Designing a minibinder against xanthine-guanine phosphoribosyltransferase

The binder covers an exposed strand edge on xanthine-guanine phosphoribosyltransferase from Firehammervirus, along with nearby loops, one face of a helix and the start of the chain. All structures here are predicted, and every effect on binding is computed from them rather than measured.

Target sequence: MSTIKLTWNDIHQALHNLTNEVDLKNFDCILTPNRGGLIITGMLQYLQDIKLPVCVINDSGVINIQNYKKILFLDDINDTSKTIFKIQKVFNGLITFKTLFERYNSPFKTETINIILNDAWLIFPWDVEPEVLNLRK

Starting binder, 69 residues: NNSPVTEAEKRRIEEIARGILKTFARLFDPRKWTLRVFVSKAVNKNKIKYIREAFKELGGGIKVEIIVL

At the outset, binder R36 and F38, in the first strand, form backbone hydrogen bonds with target I113, I115 and L117. The binder's first helix lies alongside, against target Y104, E111, I113 and I115. Below, target residues are always marked as such, and all others belong to the binder.

1. Two substitutions are made to the binder: R12→E + W33→Y. The predicted outcome for binding is an improvement. In the first helix, R12 only grazes target Y104, and E12 makes no lasting contact. In a loop, W33 rests against target N17, N20, E21 and I113, while the smaller tyrosine keeps only the last. These contacts do not explain the gain, and neither substitution is tested alone. Both carry forward.

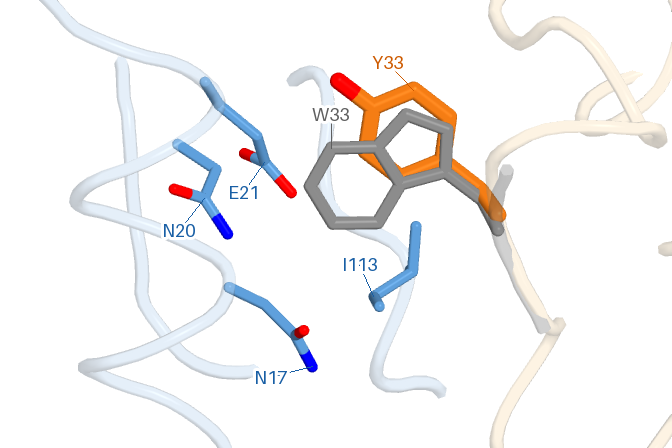
W33→Y, with the old side chain gray, the new one orange, and target N17, N20, E21 and I113 blue. Here and below, any dashes link polar atoms that lie close in one sampled model; a bond that most other predictions lack is treated as absent in the text.

2. The prediction is that R36→N greatly weakens binding. Besides pairing its backbone with the target strand, R36 hydrogen-bonds to target Q13 and N114. With asparagine, the binder cannot be placed reliably, which suggests that arginine's reach or charge helps seat the strand. R36 stays.

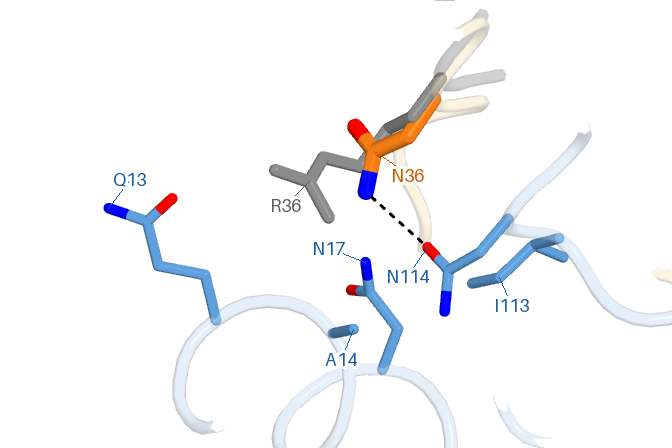
R36→N beside target Q13, I113 and N114.

3. I20→V + R36→N is expected to be very detrimental to binding, relative to the running best. In the first helix, V20 keeps target I115 but loses target Y104. N36 retains the strand pairing and a bond to target N114, but not to target Q13, and S40 loses its bond to the backbone of target T3. Round 2 makes asparagine the likelier cause. Neither substitution is kept.

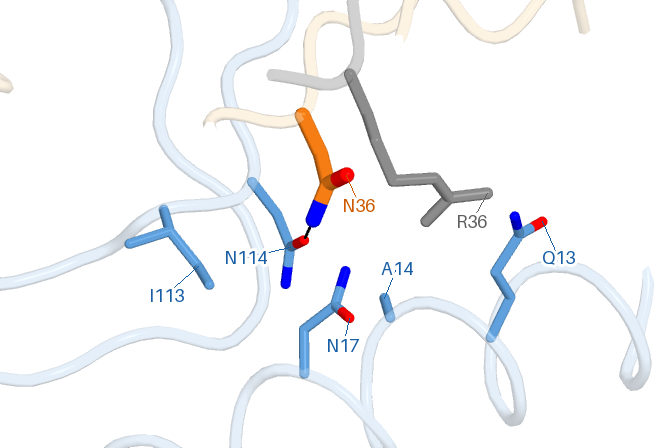
R36→N with target Q13, A14, N17, I113 and N114.

4. The binder receives S3→Y + V43→T, and the computed outcome is better binding. Both positions are in loops. Position 3 has no steady contact before or after, whereas threonine turns a glancing contact with target N118 into a hydrogen bond. A hydroxyl on a valine-sized side chain plausibly suits that amide, though the pair is never separated. Both join the running best.

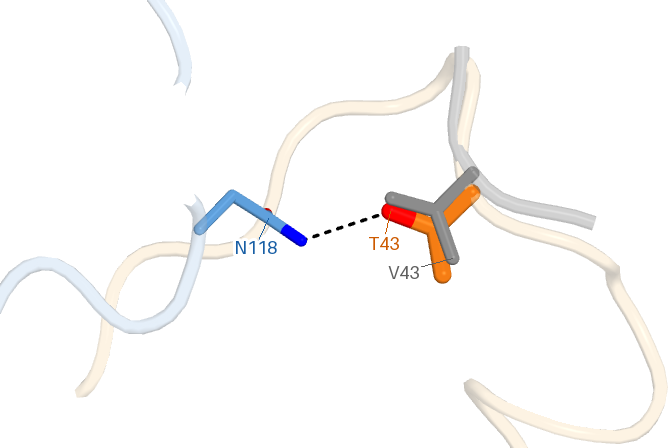
V43→T next to target N118.

5. The expectation is that S40→Y weakens binding sharply. S40, in the first strand, sits against target I4 and N118 and hydrogen-bonds to the latter and to the backbone of target T3. The tyrosine variant has no dependable placement, probably because the ring is too large for this close approach. Serine remains.

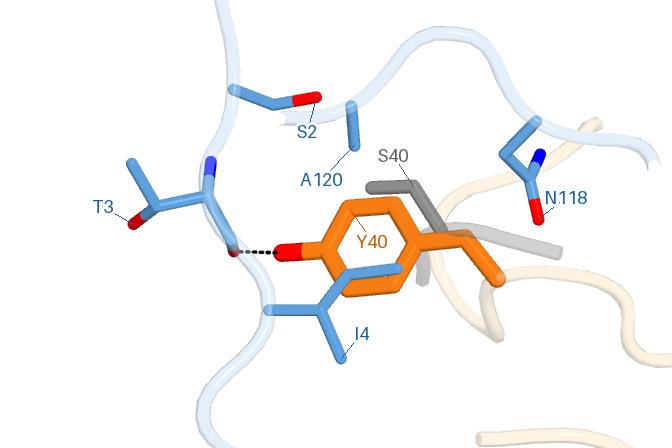
S40→Y among target S2, T3, I4, N118 and A120.

6. F24→G + F38→R is predicted to be highly detrimental to binding. F24, in the first helix, covers target I113, and F38 lies against target L6, F101, N114 and I116. No convincing complex emerges. Glycine removes a side chain and may loosen the helix, while arginine brings charge to a largely nonpolar patch, so either could be responsible. Both are dropped.

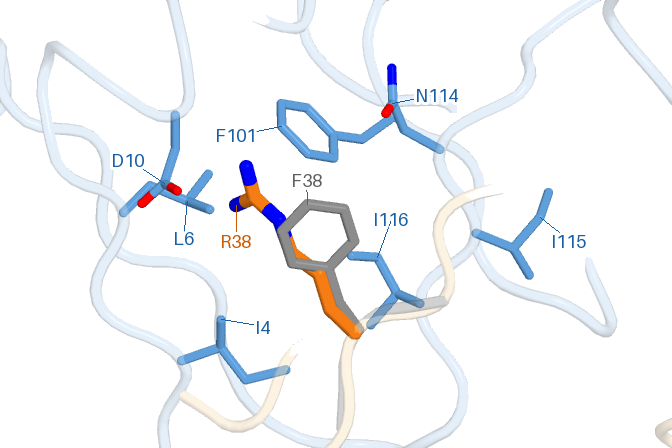
F38→R, overlaid on the earlier pose, with target L6, F101, N114 and I116.

7. The change is I20→F + A42→N, and the modelled outcome is a steep decline in binding. I20 fits against target Y104 and I115, while loop residue A42 only brushes target S2. The variant's position on the target is uncertain. Crowding by the ring is a reasonable but unisolated explanation. The running best stands.

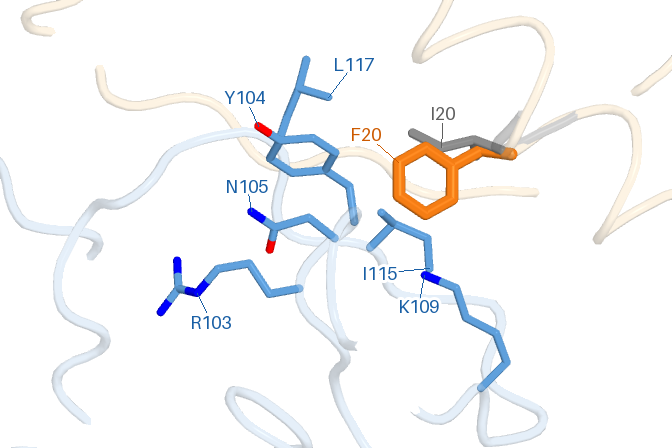
I20→F, overlaid on the earlier pose, with target Y104, K109, I115 and L117.

8. The prediction is that F28→H + F38→V weakens binding greatly. Loop residue F28 spans target E21, E111, T112 and I113. Histidine adds a bond to the backbone of target E111 but gives up target E21 and T112. V38 preserves the strand pairing, yet its side chain reaches only target I116. Elsewhere, R36 loses its bond to target Q13. Lost aromatic packing at either site may outweigh the new contacts, and neither substitution is kept.

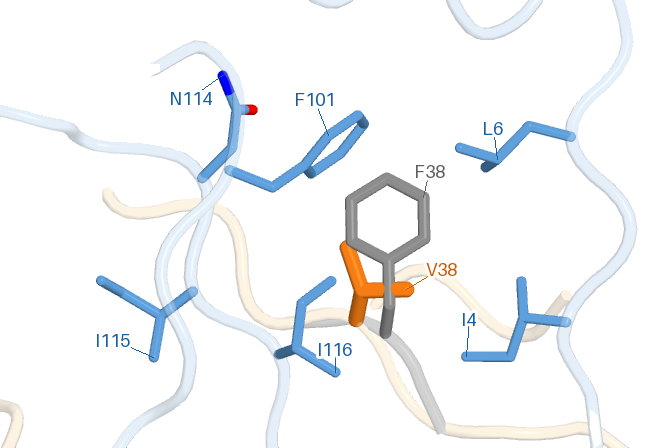
F38→V facing target L6, F101, N114 and I116.

9. I20→V is expected to benefit binding, relative to the running best. Valine, one carbon smaller, releases target Y104 and holds target I115. Although F38 loses target L6, I16 now meets target L117, T23 meets target K109, and R36 leans on target I113. The smaller side chain seems to let the helix settle more snugly. V20 carries forward.

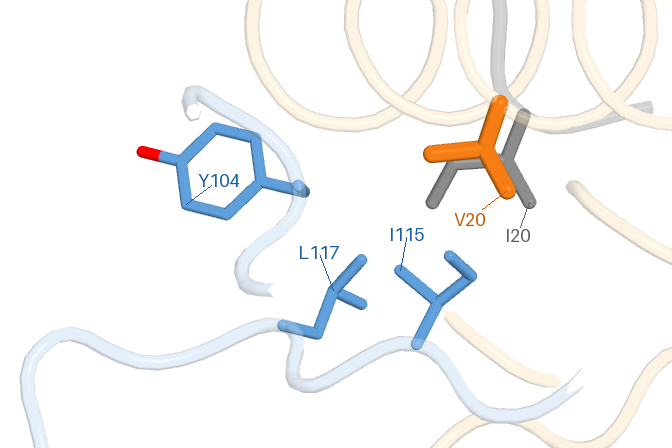
I20→V near target Y104, I115 and L117.

10. Two neighbours are changed: F38→R + V39→R. The predicted outcome is much poorer binding. F38 contacts target F101, N114 and I116, and V39 touches target L117, but the variant finds no reliable binding arrangement. Two long, charged side chains presumably suit this mostly hydrophobic stretch badly. Both are discarded.

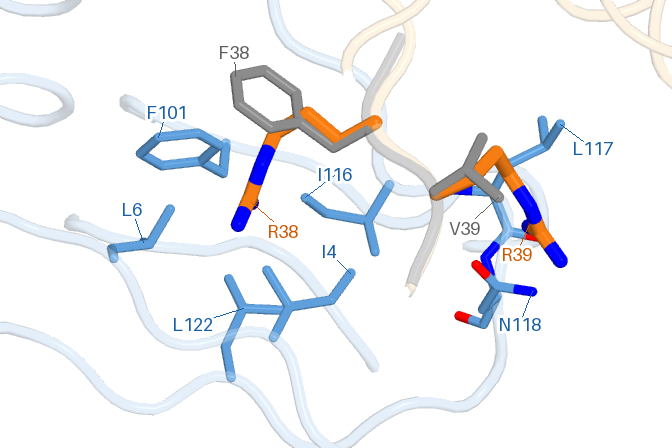
F38→R + V39→R, overlaid on the earlier pose, with target F101, I116, L117 and N118.

11. The expectation is that V20→I + V39→I weakens binding severely. I39 touches target L117 just as valine does. I20 regains target Y104, but the contacts that I16, T23 and R36 acquired in round 9 disappear. That reversal probably contributes, although the contacts do not explain the size of the drop. Both valines stay.

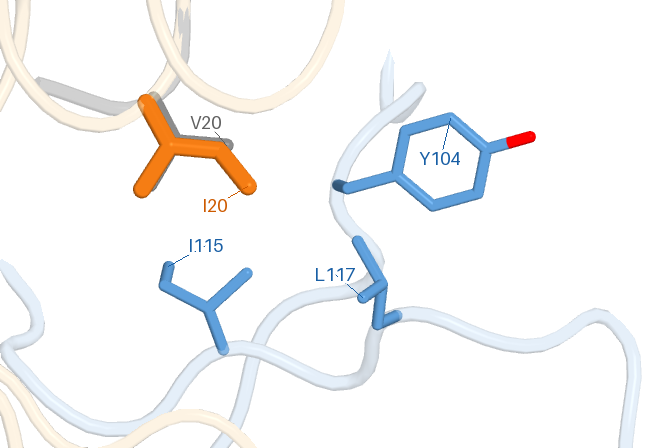
V20→I beside target Y104, I115 and L117.

12. V37→W is predicted to be very harmful to binding. V37 sits between the two residues that pair with the target strand and touches target L117. Tryptophan leaves the complex poorly defined, perhaps because its bulk holds the strands apart. V37 is retained.

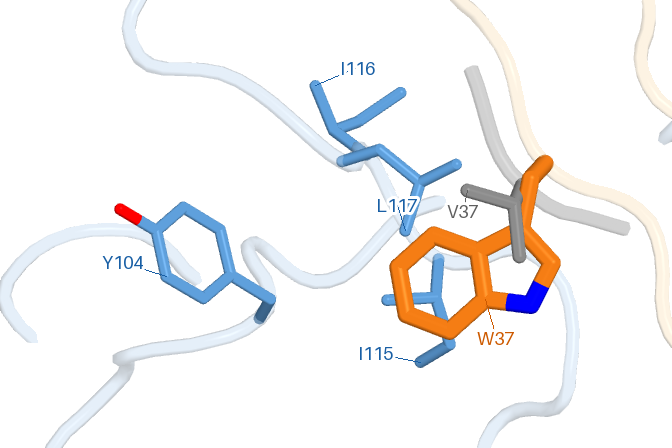
V37→W with target Y104, I115, I116 and L117.

13. The binder receives F24→I + V39→T, and the computed outcome is a large decline in binding. I24 loses target I113 and merely skims target T112. T39 trades nonpolar contact with target L117 for a hydrogen bond to target N118. The contacts gained in round 9 also go. The new bond apparently cannot repay the lost packing, and both substitutions are set aside.

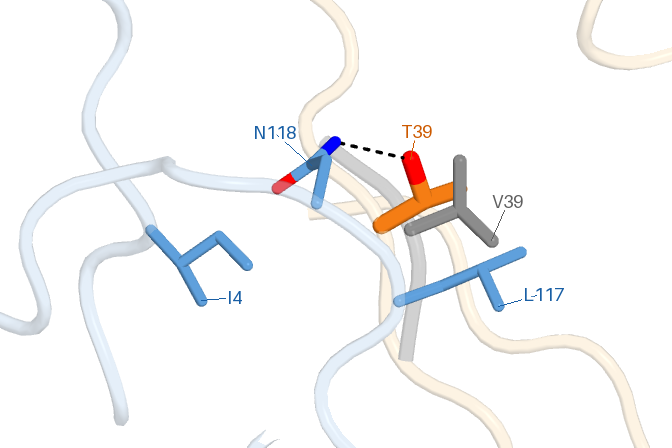
V39→T near target I4, L117 and N118.

14. The prediction is that V20→F + F28→V makes binding far weaker. V20 lies on target I115 and F28 on the patch around target E111, and the variant cannot be positioned with confidence. A ring at position 20 may crowd the interface, while valine at 28 may leave its patch uncovered. The running best is unchanged.

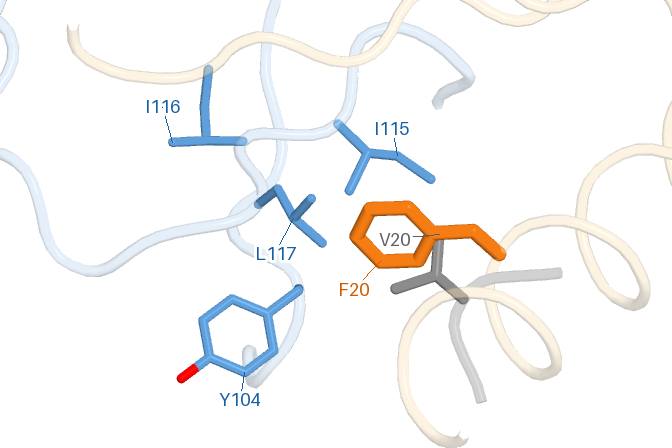
V20→F beside target Y104, I115, I116 and L117.

15. T23→V + V39→I is expected to be roughly neutral for binding. Position 23, in the first helix, still touches target K109, and position 39 still touches target L117. Both swaps keep a branched shape, which may be why they are tolerated. This points toward I20 as the main liability in round 11. Neither is adopted.

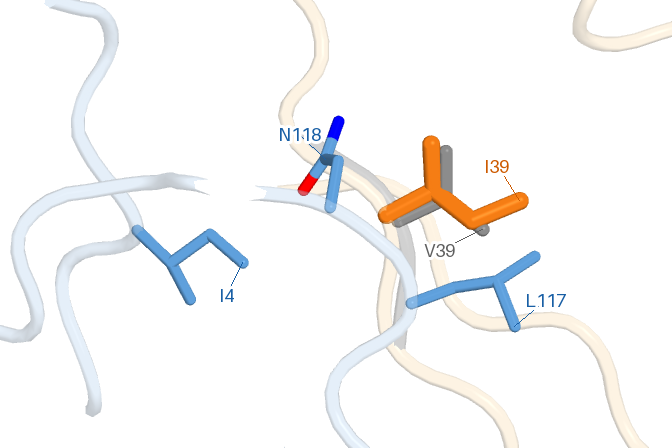
V39→I with target I4, L117 and N118.

16. The change is V20→I + L27→H, and the modelled outcome is a decline in binding. H27, in the first helix, keeps leucine's contact with target E111 and adds a hydrogen bond to it. I20 again reaches target Y104 while the round 9 gains vanish, so it is the likelier cause. Histidine's own effect is unresolved, and neither is kept.

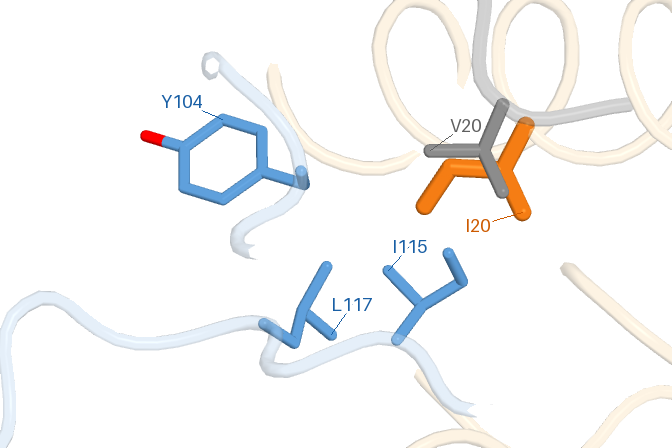
V20→I shown against target Y104, I115 and L117.

17. The expectation is that F24→Y + L69→D weakens binding greatly. Y24 still covers target I113. L69, in the second strand, rests on target I4, whereas aspartate loses that contact and puts a negative charge near target D10. Repulsion and lost packing are plausible causes, though the tyrosine may contribute. Both are rejected.

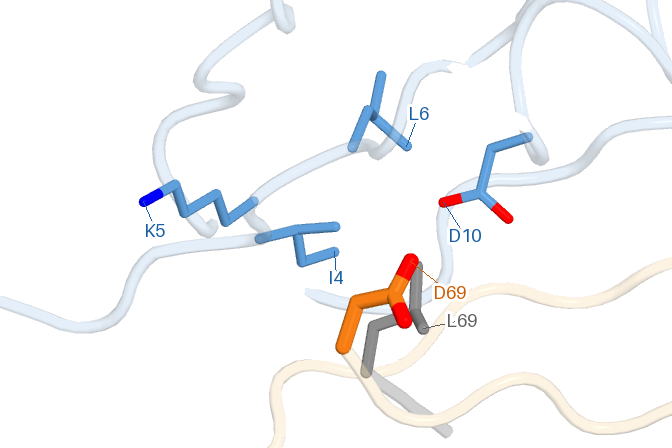
L69→D near target I4, K5, L6 and D10.

The best design overall comes from round 9 and carries S3→Y + R12→E + I20→V + W33→Y + V43→T. It is predicted to bind far better than the start, with a confidently modelled interface.

Final sequence: NNYPVTEAEKREIEEIARGVLKTFARLFDPRKYTLRVFVSKATNKNKIKYIREAFKELGGGIKVEIIVL

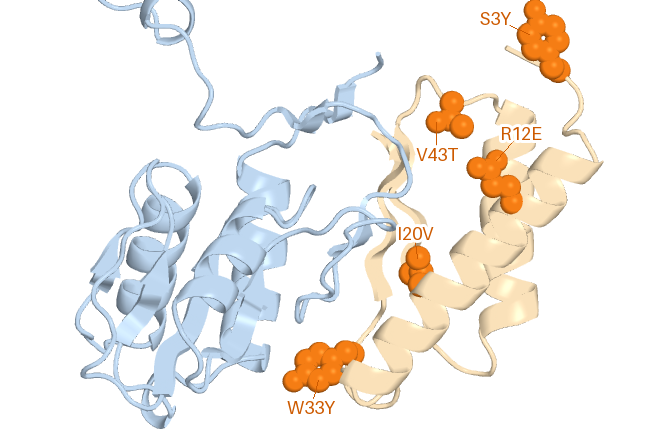
The final complex, with the target pale blue, the binder pale orange and the side chains that differ from the start as orange spheres.

Against this target, the predictions favor a binder strand paired with target I113 to L117 and supported by well-fitted side chains. These are a long arginine at 36, compact hydrophobic residues at 37 and 39, phenylalanine at 38 and a small serine at 40. Beside the strand, they favor valine over isoleucine at 20. Evidence from paired substitutions also supports phenylalanines at 24 and 28 around target I113, leucine at 69 against target I4, and threonine at 43 within reach of target N118.

The predictions argue against bulky rings at 20, 37 and 40, positive charge at 38 and 39, and negative charge near target D10. Designs that give up hydrophobic packing while gaining a hydrogen bond are also predicted to fare poorly.